User: The target is a nucleic acid-binding protein from Eubacteriales: MTKKLELVICNSSPVIGLASLGLVHLLWDLFDQVIVTQAVYTEVVQEGQNRLGKEELETAVKRGYIKIYTVKEELLINRYIGKLHRGELEVIVAARELNAQYILIDDKAARGLAEAMLLEPTGLIGFLKLAKLNGKIESLKVCLDTLIDNNYRISKKIYKEVLIGLAENSRNENSFKKEMRSKG

The starting design is a 67-residue minibinder: DERLRRVLALFLEVIRAADDDDDDDDDARARRAYAFVAIFFLERRPGIVDRERYLDAMERFARRLLQ

A model of the two together, with the target as the first chain:
């Protein structure tokens, strides 16, 4: 019996990355509720100018697989954040407003703040590792190579660890591991 | 609470240091934004069960932003 995690809030970059792999559906395969903030939706769908992820996210929202959430602390966002890193910061604010534990976010500083707030952030690669562990993808290397071909940045350290293969199962210390590794 | 005040003071220092930098410095603007969000949630006390772990993590984040 496979248990889904309850709720994830996603930033733009991981959604675009999943779209480039044709794997956006993994979000609702692994989570009961998938949310993007209004800022993320606007960035990907309305300001994306035919970039990858636009059609995939728009369709997922129209079909009810992904929901849009508007953060309530708009004064904080508008007065102090401006546009720089706004997407990332809105994801973190939304996570606290919704009492979500999990967020999908690539930006290092944003992950640092999320960790400091005791949230469970992971990036796209960490998410793909989780999907592999849950039998949802066959080859993590194929996914990484495809992302590289699509000019997605992957650190040499992470790529090397995936190529070794053995390190991934023993070194996945992301909190998703605690929930998703249980086969029950 | 003296521990909370010290952590808040670190984030205020992040903001002061960012304000001393040029207006065109995107990195300084980002550090400022992250510090404001951190202060906002520290003051709101969002029901964190392990308060000491939370304040330790926030202090480490503030010190990374000051580097």

How does it sit on the target?

Reply: All structures and binding changes here are computed, and none is confirmed by measurement.

The binder uses its second and third helices. On helix 2, Tyr34 hydrogen-bonds to the target's His85, Asp107 and Ala110 backbone. Binder Val37 lies against target Ile81, Leu89 and Leu113, and binder Phe36, Phe40 and Phe41 extend the packing. From helix 3, Tyr54, Ala57, Met58 and Phe61 cover a largely nonpolar target surface running from Gly112 to Leu118.

User: Characterise the binding outcome of A30G/Y34I/R53E.

Reply: Greatly impaired binding is predicted. Ile34 keeps contact with target Ala109 and Leu113 but loses all the tyrosine's hydrogen bonds. Gly30 still only grazes target Leu84 and His85, and Glu53 still meets target Leu118. The lost bonds are a likely cause, and glycine may destabilise helix 2, but this trial cannot separate the mutations.

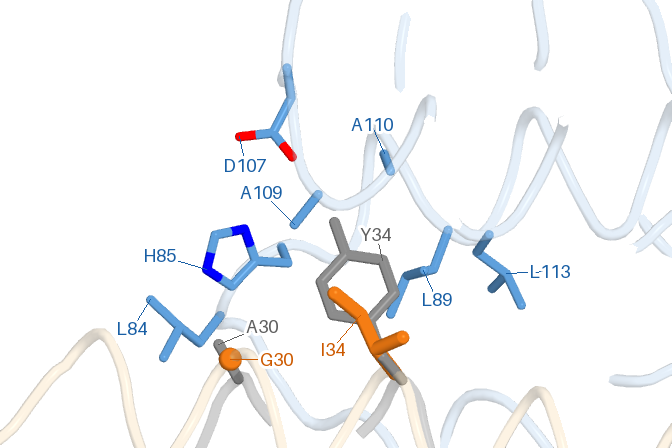
Y34I and A30G near target His85, Asp107 and Leu113, with old side chains gray, new ones orange and target residues blue. The close-ups each come from a single predicted structure, whose polar contacts are dashed; only those that persist from model to model count as bonds in the text.

User: Label the Y34L/F40N/Y54L variant as gain, loss or neutral.

Reply: A predicted loss. Leu34 cannot make the tyrosine's hydrogen bonds, and Asn40 keeps target Leu76 but lets go of Glu73. Leu54 preserves the contacts with target Met117 and Leu118. Elsewhere, binder Asp26, Val37 and Phe41 lose target Leu84, Ile81 and Val93 respectively, so the cost may be spread across the interface.

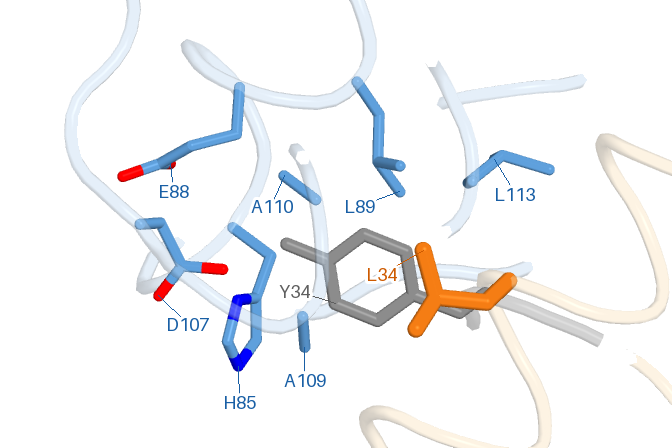
Y34L beside target His85, Leu89, Asp107 and Leu113.

User: Say what V37R/F41G/R53W does to the interaction.

Reply: It is predicted to loosen it severely. The variant has no reliable placement, so its contacts cannot be read. In the parent sequence, Val37 occupies a hydrophobic patch and Phe41 rests on target Val93, Arg96 and Met117. Burying a charge at the first site and removing the ring at the second could both be costly.

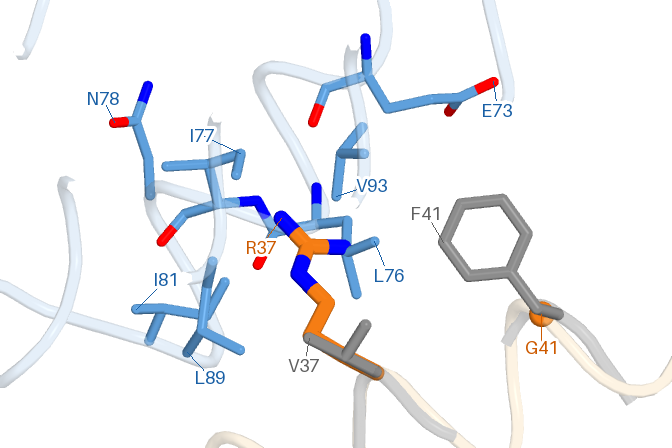
V37R and F41G laid onto the earlier design's pose, near target Leu76, Ile81, Leu89 and Val93.

User: Would Y34L alone be a gain or a loss?

Reply: A loss, by prediction. Leucine still fits against target Leu89, Ala109 and Leu113, but the links to His85, Asp107 and Ala110 disappear. This site has both nonpolar and polar partners, and the single mutation suggests that serving only the nonpolar ones costs binding.

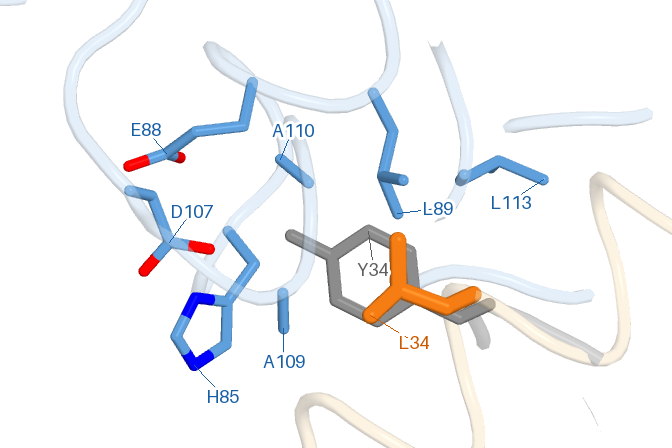
Y34L among target His85, Leu89, Asp107, Ala109 and Leu113.

User: What is your best estimate: does A57Y strengthen, weaken or preserve binding?

Reply: It weakens it, by this computed estimate. On helix 3, Tyr57 keeps the alanine's contact with target Ala116 and adds Leu118, so the contacts do not explain the drop. The ring may be too bulky where the helix runs close to the target.

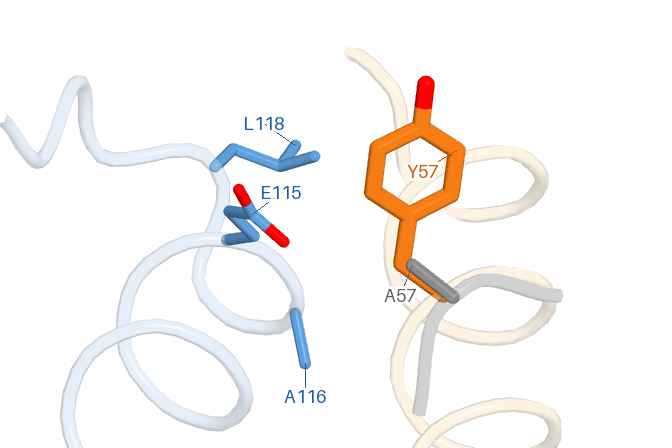
A57Y near target Glu115, Ala116 and Leu118.

User: So if I introduce D26S/R29L/A38V, does binding go down?

Reply: Yes, predicted binding drops steeply, with no dependable bound arrangement. In the parent sequence, Asp26 leans on target Leu84, Arg29 just brushes it, and Ala38 hardly reaches target Leu113. Such light contacts explain little, although valine, a poorer helix former than alanine, could disturb helix 2.

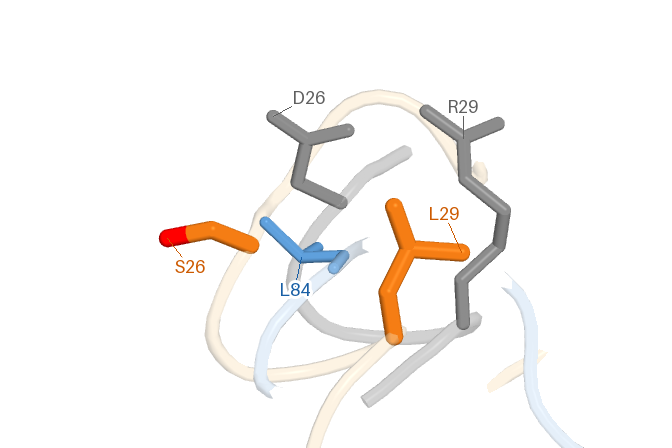
R29L and D26S beside target Leu84.

User: How would you characterise binding with F61L?

Reply: Badly impaired, in the prediction. Phe61 on helix 3 covers target Gly112, Leu113 and Ala116, whereas leucine misses Gly112. Binder Tyr34 also loses its hydrogen bond to target His85, and binder Met58 loses target Leu113. Glycine leaves a shallow spot on a helix, and a flat ring lying there probably helps seat the whole binder.

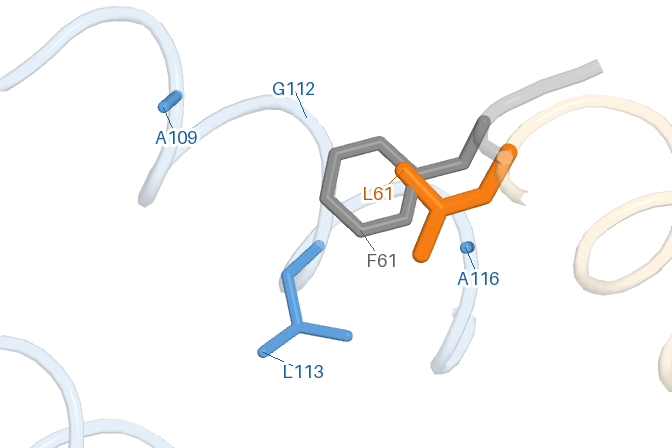
F61L against target Gly112, Leu113 and Ala116.

User: Is Y54V a gain, a loss or neutral?

Reply: A predicted gain, and this variant replaces the starting design as the parent sequence. Val54 on helix 3 keeps target Leu118 but gives up Met117, while binder Phe41 loses target Val93. Those lost contacts do not account for an improvement. Perhaps a compact side chain is easier to accommodate here.

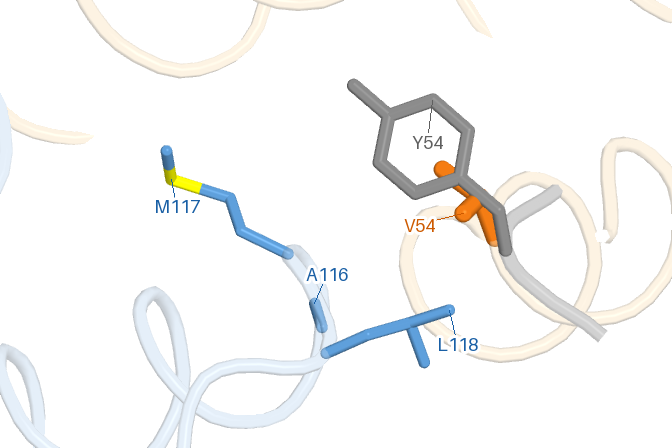
Y54V near target Ala116, Met117 and Leu118.

User: Say what Y34L/F36L/R51D does to the interaction.

Reply: It loosens it sharply in the prediction, and no trustworthy complex emerges. The mutations remove the hydrogen-bonding group of Tyr34 and the Phe36 ring that meets target Tyr80. Arg51 has no lasting target contact, but reversing its charge might unsettle helix 3. Their separate shares are unknown.

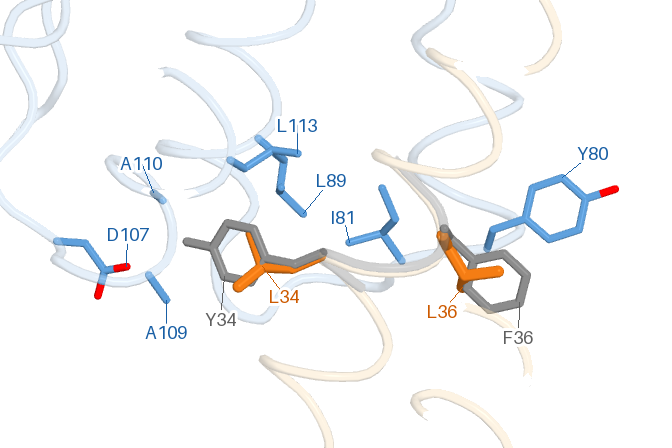
Y34L and F36L with target Tyr80, Leu89, Asp107 and Leu113.

User: Would R32L/Y34M/V54I be a gain or a loss?

Reply: A large predicted loss. Met34 trades the hydrogen bonds for packing that extends to target Ile81 and Glu88. Ile54 adds target Met117, and Leu32 loses a faint touch on target Tyr80. The binder shifts, its Asp27 hydrogen-bonding to target His85 while its Val37 leaves target Ile81 and Leu113. The new contacts apparently fail to make up for the old seating.

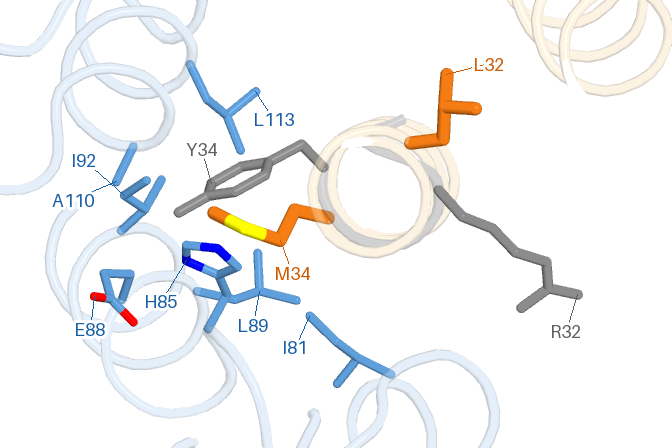
Y34M and R32L with target Ile81, His85, Glu88 and Leu89.

User: Could you estimate whether F40D strengthens, weakens or preserves binding?

Reply: It roughly preserves predicted binding, and the mutation is not kept. Asp40 still touches target Leu76 and forms a salt bridge with Arg96, but sits near the like charge of target Glu73. Binder Arg45 is no longer close to target Arg96, which removes a repulsion, while binder Val37 and Phe41 lose target Ile81 and Arg96 respectively. These effects plausibly cancel.

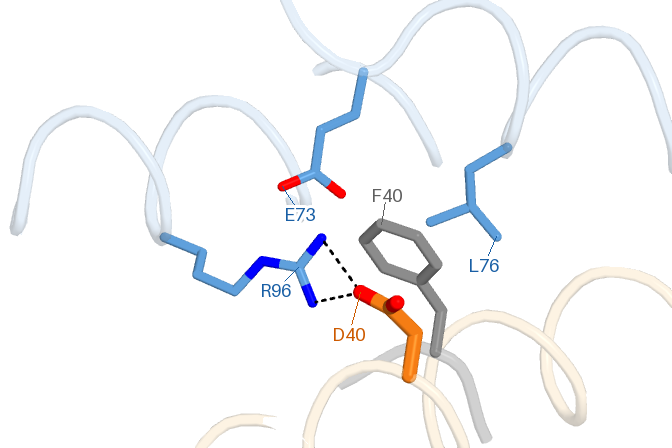
F40D with target Glu73, Leu76 and Arg96.

User: So if I introduce Y34F/F40R/R64M, does binding go down?

Reply: Yes, it is expected to fall a long way. Phe34 retains most of the ring's packing but, lacking the hydroxyl, cannot bond to target His85 and Asp107. Arg40 keeps target Leu76 and gains a salt bridge with Glu73. Met64 loses a marginal contact with target Gly112, and binder Val37 loses target Ile81. The missing hydroxyl is a reasonable suspect, though it is not isolated.

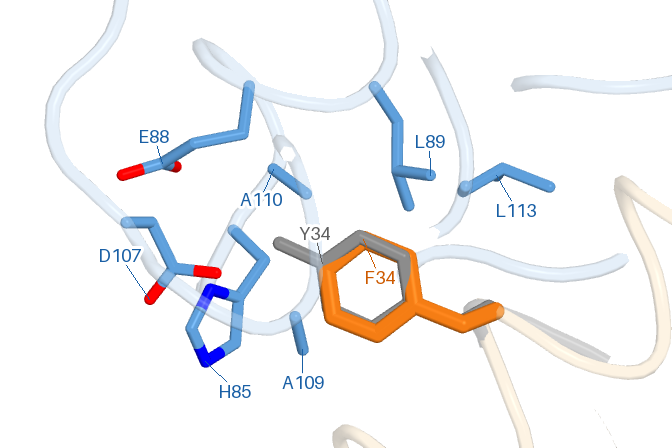
Y34F near target His85, Leu89, Asp107 and Leu113.

User: Characterise the binding outcome of A30Q/Y34L/F36L.

Reply: Improved binding is predicted, and all three mutations join Y54V in the parent sequence. Leu34 gives up the tyrosine's hydrogen bonds but stays against target Leu89, Ala109 and Leu113. One helical turn away, Gln30 keeps the alanine's contact with target His85 and adds hydrogen bonds to Glu88 and Asp107. Leu36 still meets target Tyr80.

Y34L alone fares worse, and Y34L/F36L with R51D far worse, so a likely reading is that glutamine takes over the polar role while leucine does the packing. A30Q is not tested alone, so this remains an inference.

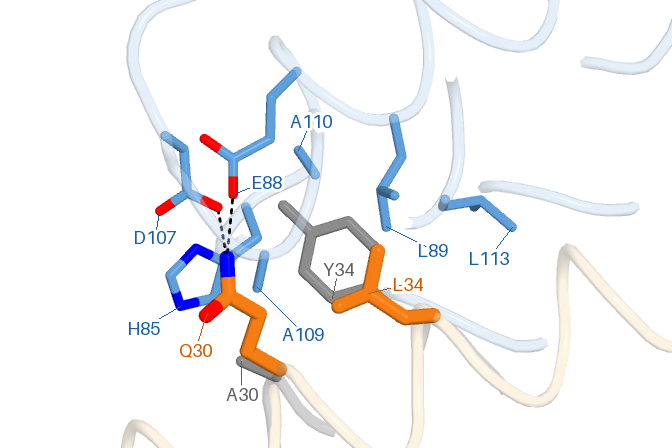
Y34L and A30Q with target His85, Glu88, Leu89 and Asp107.

User: Label E43Q as gain, loss or neutral.

Reply: Neutral, as modelled, and it is not carried forward. Neither glutamate nor glutamine at this helix 2 position holds a contact with the target, which probably explains why the charge matters little.

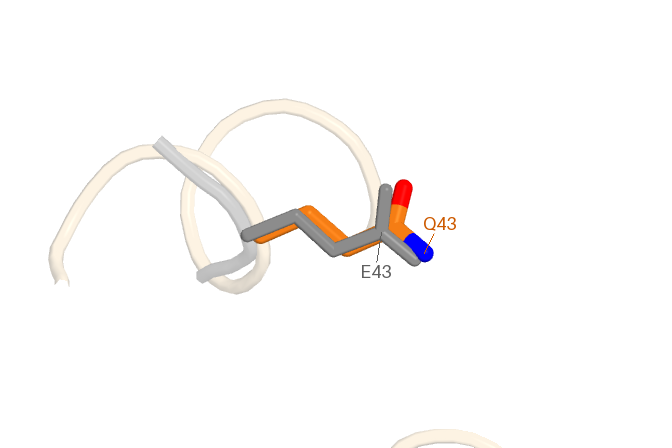
E43Q, with no target residue close enough to draw.

User: What does I48T do to the interaction?

Reply: Nothing notable; the interaction is predicted to hold, and the parent sequence stays as it is. This binder loop position makes no persistent target contact before or after, so a more polar side chain seems tolerated.

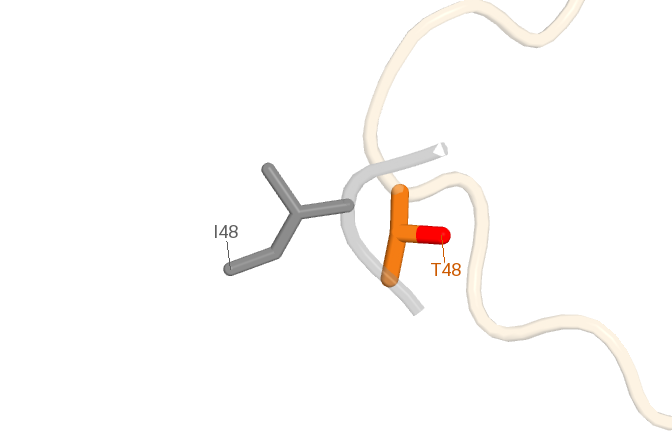
I48T, with no target residue near enough to show.

User: Which design comes out best overall?

Reply: The one carrying A30Q/Y34L/F36L/Y54V. It is predicted to bind far better than the start, with a confidently modelled interface.

Its sequence is: DERLRRVLALFLEVIRAADDDDDDDDDARQRRALALVAIFFLERRPGIVDRERVLDAMERFARRLLQ

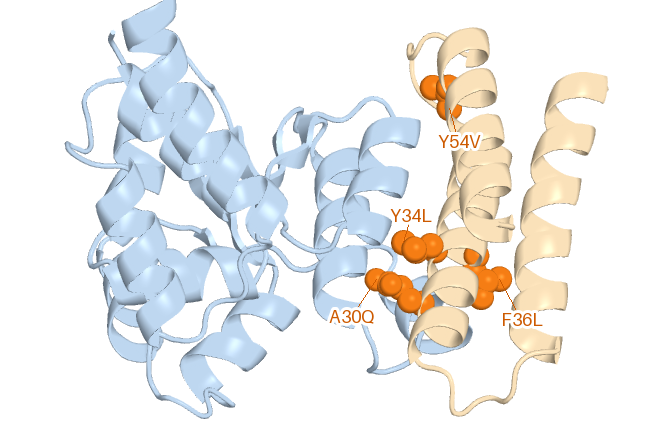
The whole final complex, with the target pale blue, the binder pale orange and side chains that differ from the start as orange spheres.

User: What does this target want from a binder?

Reply: The predictions favor a hydrophobic face across two helices, with hydrogen bonds to target Asp107 and nearby His85 or Glu88. Binder Tyr34 can supply those bonds, but the best design pairs Gln30 for bonding with Leu34 for packing.

Elsewhere on helix 2, they favor nonpolar side chains: Leu36 on target Tyr80, Val37 among target Ile81, Leu89 and Leu113, and Phe41 against target Arg96 and Met117. Binder position 40 accepts either phenylalanine or aspartate. On helix 3, they favor compact Val54 by target Leu118, small Ala57 by target Ala116, Met58 on target Leu113 and Met117, and an aromatic ring at 61 over target Gly112.

They disfavor removing the hydrogen bonds of binder Tyr34 without a replacement, putting a bulky ring at 57, or trimming Phe61 to leucine. Arginine at 37 and glycine at 41 also look risky, though that evidence comes only from combined mutations.